Scientist: The target is a universal stress protein from Bacteroidota, possibly a single domain of it, and the binder is a 76-residue minibinder.

Target sequence: MNYKRILIVTDDSPSSLKAARYGYDLAKQLDAKVALLGVLDRTMAEGNVDAGIFPEQALNDLKKNMKKFLEGVQKDYADDVDTEIFTPEGDVKEVCLQMAKEWDAQLIVAGTHGRKGLNRLLMGSMAEGILRDSEVPVFIVPIDGDAK

Starting binder sequence: SELKRRFEKARQKLIDRFGPDVAGDLPPFAKLSEEDQKKVIELFRVVREILRESKDEDLREDAIAFYNQVMEGANQ

This is the structural model for those sequences.
Amino acid sequence: MNYKRILIVTDDSPSSLKAARYGYDLAKQLDAKVALLGVLDRTMAEGNVDAGIFPEQALNDLKKNMKKFLEGVQKDYADDVDTEIFTPEGDVKEVCLQMAKEWDAQLIVAGTHGRKGLNRLLMGSMAEGILRDSEVPVFIVPIDGDAK
Amino acid sequence: SELKRRFEKARQKLIDRFGPDVAGDLPPFAKLSEEDQKKVIELFRVVREILRESKDEDLREDAIAFYNQVMEGANQ
């Protein structure tokens, strides 16, 4: 079984960065192509309409910043890995599962914001939902400490 | 239950192969043989079905705990 198409779900949180690093290390070792996914929550763009900033402009700025961040992740971790970058809007779980299907991902890598412990980790509801509902294997990268 | 039996079988295959401390002894996934990769993937599939279909909370907790142990070893 070959895992040549890996979807990595990330944002700028510490747990996401660890998941992205793991996902790129895996992709290098498997000689795989990567889809690097940063999902924009529309509430992140609901900003200062009263201050003259329109929601559309705020959203466009968020997309530019996320794309720039993801390009930096690729450059820092794996500039030699074939990567496609996606910054769609929506719910992280739903977008992740839909993108995995549309992009024909064979493996999903995501971080967790859940509690830490070797024997007692409760997955966050987002990570558990992805693991439960995915049609392909999911690697949820655990982290130690307070990387919420 | 059938899901419990499948989980125990998948877990035992990994324990038999890598020892009871899978988190400390499991090589990174990409460095596993194809046969050993299949064992890990089979575990993940069973855990997925437990999360989807099982109302047995103890089984769900056991499945998640062992899944996390495997992921800790695979992330080395």

Where is the site?

Colleague: It spans the target's N-terminus, helix residues from Tyr22 to Leu30, and the stretch from Leu122 to Pro142. All structures and outcomes here are computed by a model, with no experimental check.

Scientist: Take K31Q with I64V. Binder Lys31, in a loop, grazes target Gln29, while Ile64 in helix 3 rests against target Met123.

Colleague: The pair is computed to be neutral, so the starting design remains the current lead. Both contacts persist, suggesting that a smaller hydrophobic residue suffices beside Met123.

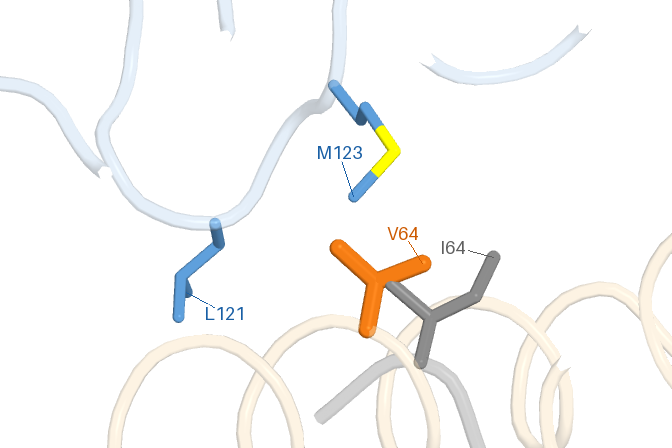
I64V near target Leu121 and Met123, with the old side chain gray, the new one orange and target residues blue. Dashes in these pictures mark polar contacts in a single prediction; only those that persist from model to model count as bonds in the text.

Scientist: And Y67I with E72I, in helix 3? Tyr67 contacts target Met123, Leu131 and Ile140 and hydrogen-bonds to the Val138 and Ile140 backbone. Glu72 brushes target Pro142.

Colleague: Little changes in the prediction, and neither is kept. Ile67 has no stable contact, while Ile72 packs against Pro142 and binder Met71 leaves it. Gains and losses may offset each other.

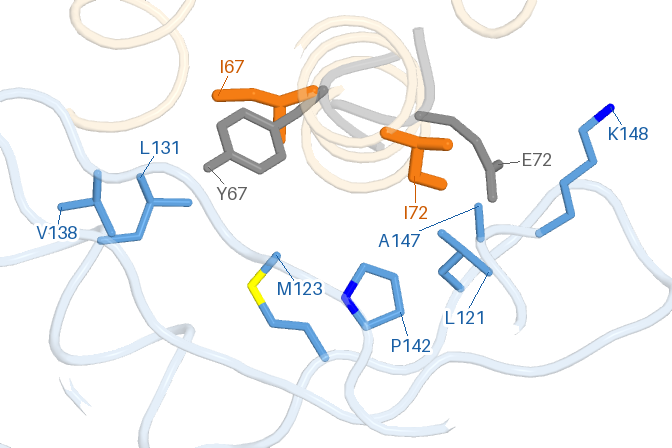
Y67I and E72I with target Met123, Leu131, Val138 and Pro142.

Scientist: What about A30Y with R52L? Loop residue Ala30 sits against target Gln29 and Leu30. Arg52, in helix 2, lies on target Arg132 and hydrogen-bonds to its backbone.

Colleague: That design is computed to be unfavorable and is dropped. It has no reliable placement on the target. Tyrosine may crowd the loop, or leucine's inability to form that hydrogen bond may matter.

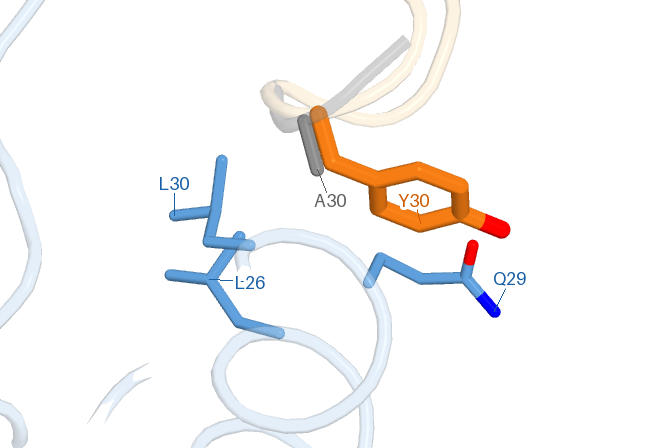
A30Y beside target Leu26, Gln29 and Leu30.

Scientist: How does R45L fare? Arg45 in helix 2 only skims target Met1.

Colleague: It is computed to be favorable and becomes the current lead. Leu45 makes no lasting target contact, so the contacts don't explain the gain.

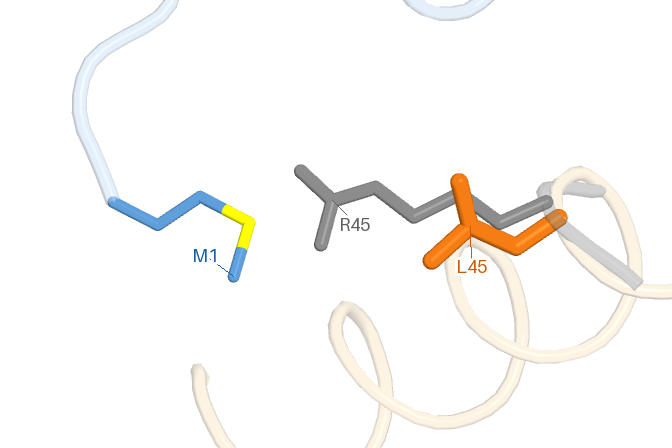
R45L near target Met1.

Scientist: Then R52N, alone? Arg52 now hydrogen-bonds to the backbone of target Arg132 and Ser134, besides lying against Arg132.

Colleague: This is computed to be strongly unfavorable, with no dependable binding mode, so Arg52 stays. Asparagine can donate hydrogen bonds but is probably too short to reach these backbone carbonyls.

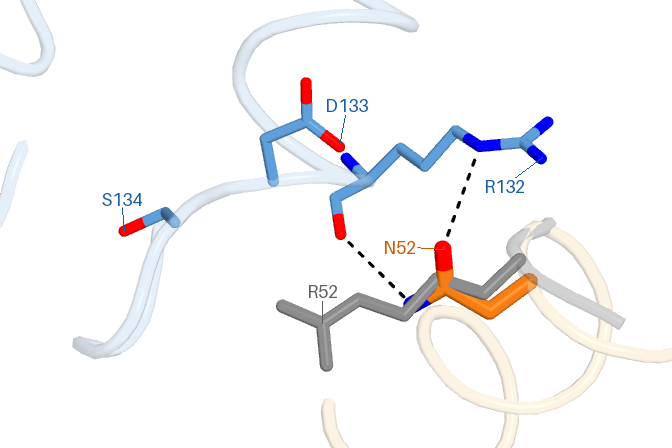
R52N with target Arg132, Asp133 and Ser134.

Scientist: Consider Q37H with K55D. Gln37 in helix 2 grazes target Met1, and loop residue Lys55 has no regular partner.

Colleague: The combination is computed to be favorable, and both carry forward. His37 packs against target Met1 and Tyr3 and hydrogen-bonds to Tyr3, while Asp55 stays free. Binder Phe29 gains Met1, and Ala74 and Asn75 gain Phe139, although Ile41 loses Tyr3 and Tyr67 loses Met123 and its Ile140 hydrogen bond. A polar ring plausibly suits Tyr3, but Asp55 may contribute too.

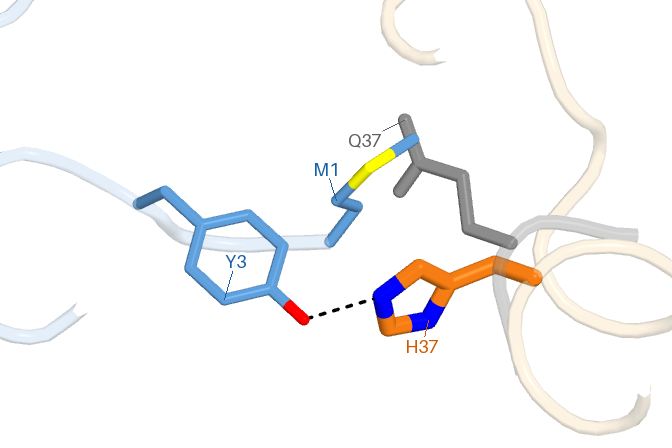
Q37H beside target Met1 and Tyr3.

Scientist: What happens with L51Y? Leu51 in helix 2 nestles among target Glu128, Leu131 and Arg132.

Colleague: It is rejected, being computed to be very unfavorable. The binder's position becomes uncertain, perhaps because a rigid phenol ring cannot fit where leucine does.

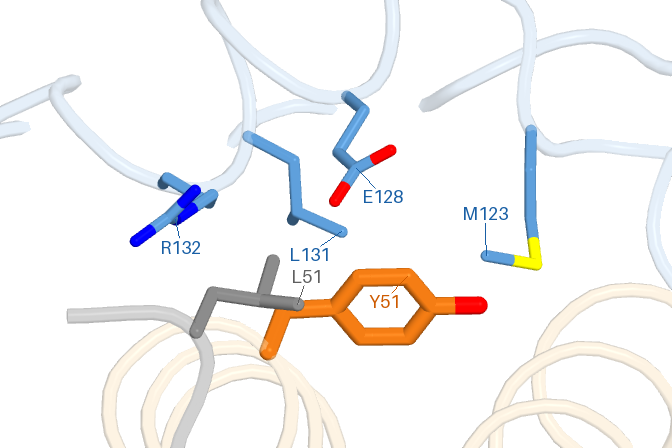
L51Y with target Met123, Glu128, Leu131 and Arg132.

Scientist: And F44M with A74S? Phe44 in helix 2 covers target Leu131, Val136, Pro137 and Val138. Ala74 in helix 3 touches target Phe139.

Colleague: Together they are computed to be highly unfavorable, and the current lead stands. No clear pose emerges. Methionine lacks the ring's broad face, and serine puts a hydroxyl against a nonpolar surface, so either could be responsible.

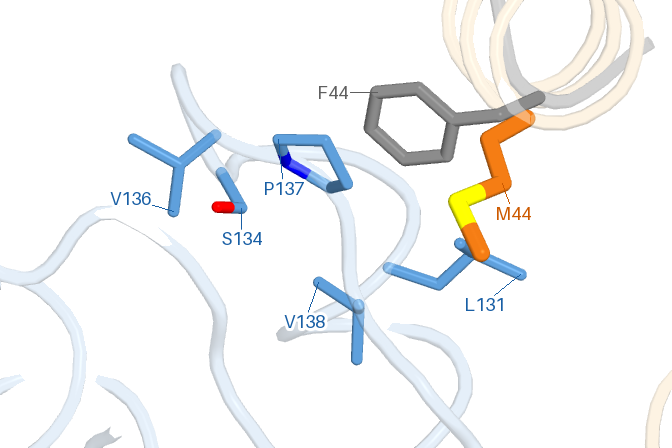
F44M with target Leu131, Val136, Pro137 and Val138.

Scientist: Next is F29L with R48E. Loop residue Phe29 contacts target Met1, Tyr3, Leu26 and Phe139. Arg48 in helix 2 lies along target Arg132 and hydrogen-bonds to the Ser134 backbone.

Colleague: This design is computed to be sharply unfavorable and is discarded. The model cannot place it confidently. Leucine may underfill the aromatic patch, and glutamate cannot donate a hydrogen bond to a backbone carbonyl.

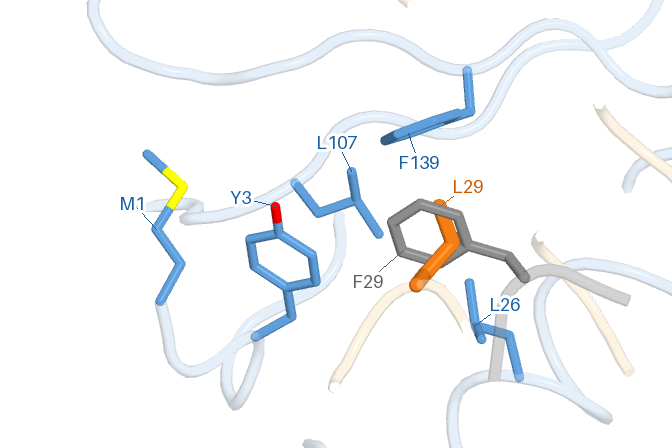
F29L with target Met1, Tyr3, Leu26 and Phe139.

Scientist: What of F29I with F44I? Those rings cover the target's Tyr3 and Val136 patches, respectively.

Colleague: The result is computed to be heavily unfavorable, again without a trustworthy pose, so both phenylalanines stay. Isoleucine is hydrophobic too, which suggests that size or shape matters at one or both positions.

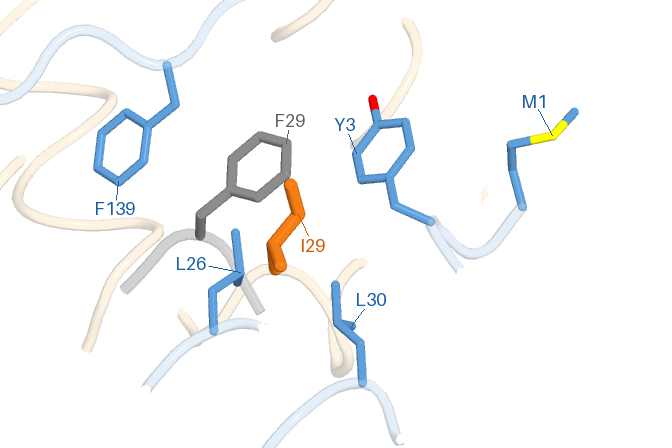
F29I with target Met1, Tyr3, Leu26, Leu30 and Phe139.

Scientist: How about A74L with N75S, near the binder's C-terminus? Both old residues touch target Phe139. Asn75 also meets Tyr22 and hydrogen-bonds to the Ile140 backbone.

Colleague: Computed to be strongly favorable, this becomes the current lead. Leu74 rests on Phe139, and Ser75 keeps Tyr22 and Phe139 without the hydrogen bond. Binder Arg52 bonds to the Ser134 backbone again, and Glu72 settles against Pro142. Leucine may cover the ring better while serine leaves room, but their contributions can't be separated.

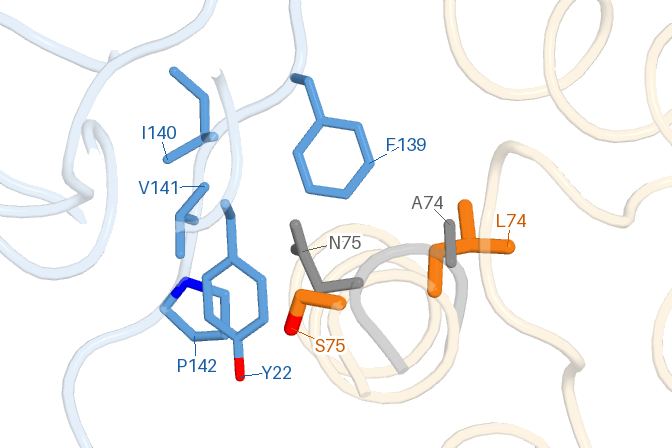
A74L and N75S with target Tyr22, Phe139, Ile140 and Pro142.

Scientist: And Y67L? Tyr67 now contacts target Leu131 and hydrogen-bonds to the Val138 backbone.

Colleague: That substitution is computed to be about neutral and isn't adopted. Leu67 retains the Leu131 contact. As with isoleucine earlier, the hydroxyl's hydrogen bonding appears dispensable.

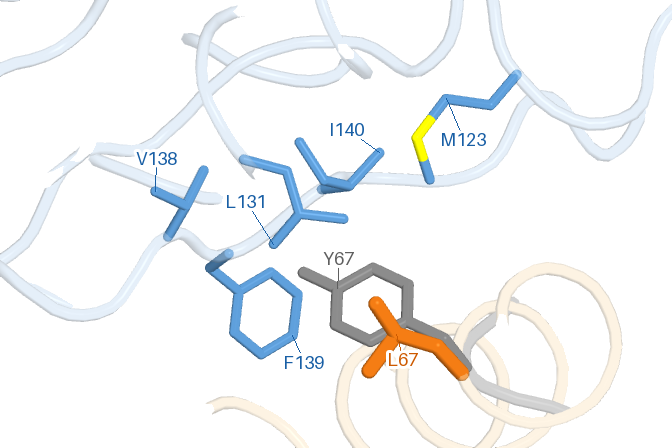
Y67L with target Met123, Leu131, Val138 and Ile140.

Scientist: Suppose R48E comes with I64R. Arg48 still meets target Arg132 and Ser134, and Ile64 lies against target Leu122 and Met123.

Colleague: That is computed to be markedly unfavorable, so neither is retained. The pose is unreliable. Arg64 would bring charge to a hydrophobic patch, and Glu48 would forfeit the backbone bond. R48E is suspect, though it never appears alone.

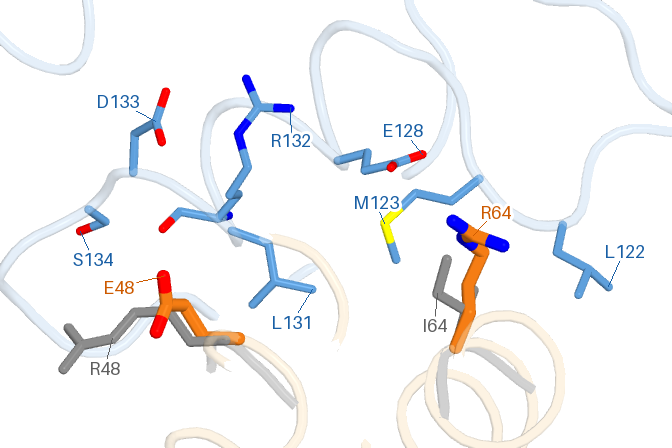
R48E and I64R laid onto the earlier design's pose, with target Leu122, Met123, Arg132 and Ser134.

Scientist: What about L51Q with S75L? Leu51 sits among target Glu128, Leu131 and Arg132, and Ser75 against target Tyr22 and Phe139.

Colleague: The current lead holds, as this pair is computed to be very unfavorable. No convincing complex forms in the model. Glutamine may be too polar beside Leu131, or leucine too bulky beside the aromatic rings.

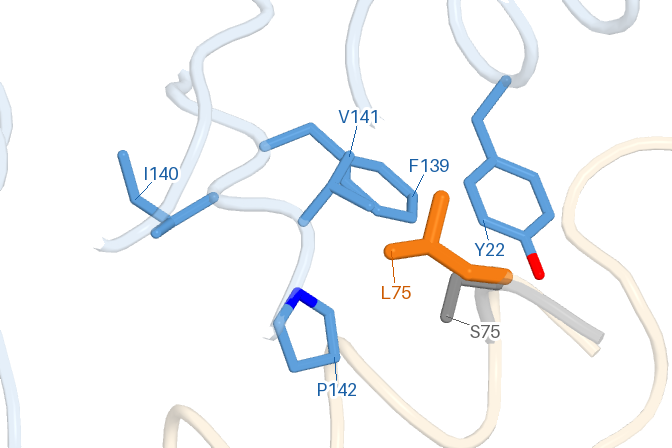
S75L laid onto the earlier design's pose, with target Tyr22, Phe139 and Ile140.

Scientist: Now V47Y with R60K. Val47 in helix 2 brushes target Leu131, and Arg60 in helix 3 forms a salt bridge with target Glu128.

Colleague: These are computed to be strongly unfavorable and are left behind. Tyr47 packs against Leu131, and Met71 gains Pro142, but Lys60 loses the salt bridge. Binder Arg52, Ile64 and Glu72 let go of Ser134, Met123 and Pro142, respectively. Lysine's shorter reach or tyrosine's bulk could be the cause.

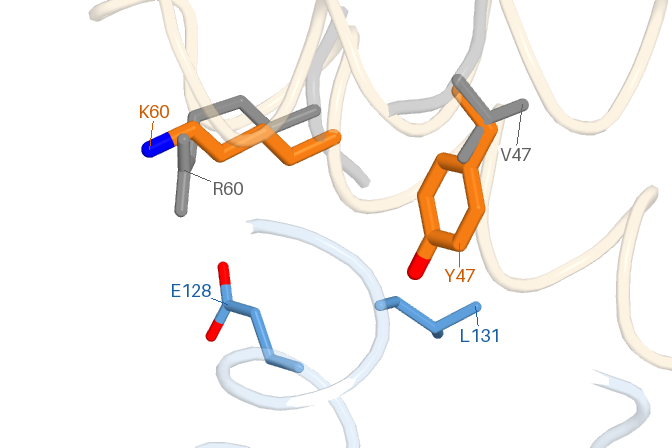
V47Y and R60K with target Glu128 and Leu131.

Scientist: And H37R with A65G? His37 contacts target Met1 and Tyr3, hydrogen-bonding to the latter, while Ala65 in helix 3 grazes target Leu122.

Colleague: The design is computed to be far less favorable and is set aside. Arg37 only skims Tyr3 and Leu30, Gly65 has no stable contact, and binder Phe29 loses Met1. Losing the histidine ring probably hurts, though glycine may also loosen the helix.

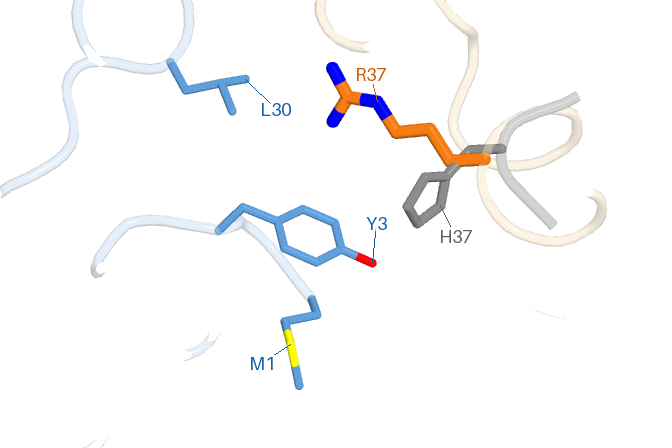
H37R with target Met1, Tyr3 and Leu30.

Scientist: What does I64M with E72I do? Ile64 touches target Leu122 and Met123, and Glu72 rests on target Pro142.

Colleague: The effect is computed to be negligible, leaving the current lead unchanged. Met64 keeps Met123 and trades Leu122 for Leu131, while Ile72 and binder Met71 both contact Pro142. These positions seem to accept several nonpolar shapes.

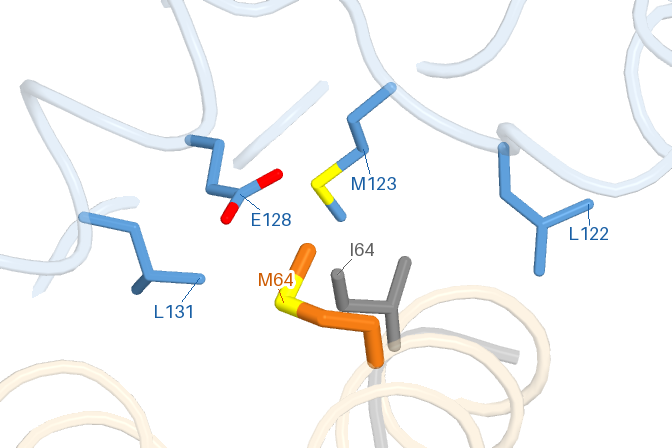
I64M with target Leu122, Met123, Glu128 and Leu131.

Scientist: Which design is best overall?

Colleague: The one carrying Q37H, R45L, K55D, A74L and N75S. It is computed to be far more favorable than the start, with a confidently predicted interface.

Final binder sequence: SELKRRFEKARQKLIDRFGPDVAGDLPPFAKLSEEDHKKVIELFLVVREILRESDDEDLREDAIAFYNQVMEGLSQ

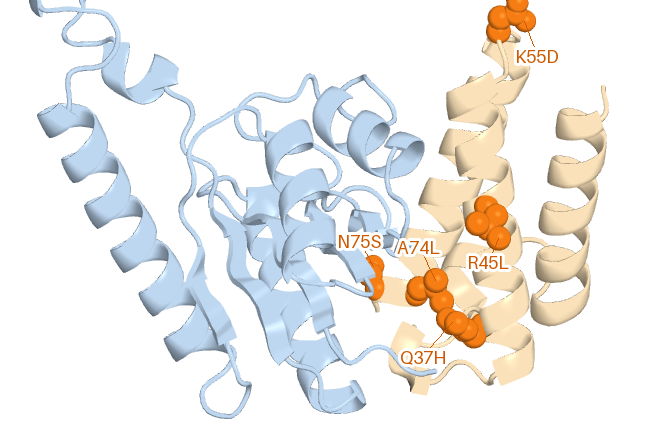
The final complex, with the target pale blue, the binder pale orange and side chains that differ from the start as orange spheres.

Scientist: So what does this target want from a binder?

Colleague: The predictions favor aromatic rings at binder positions 29 and 44, over the target's Tyr3 and Val136 patches, and leucine at 51 against Leu131. They favor arginines at 48 and 52 for the backbone around Arg132 and Ser134, and at 60 for Glu128. Histidine at 37 suits Tyr3, while leucine at 74 with serine at 75 suits Phe139. Positions 64 and 67 tolerate various hydrophobic residues.

The clearest things to avoid are a bulky ring at 51 and a short side chain at 52. Paired substitutions also argue, less directly, against replacing the phenylalanines, putting glutamate at 48 or arginine at 64, and giving up the salt bridge at 60.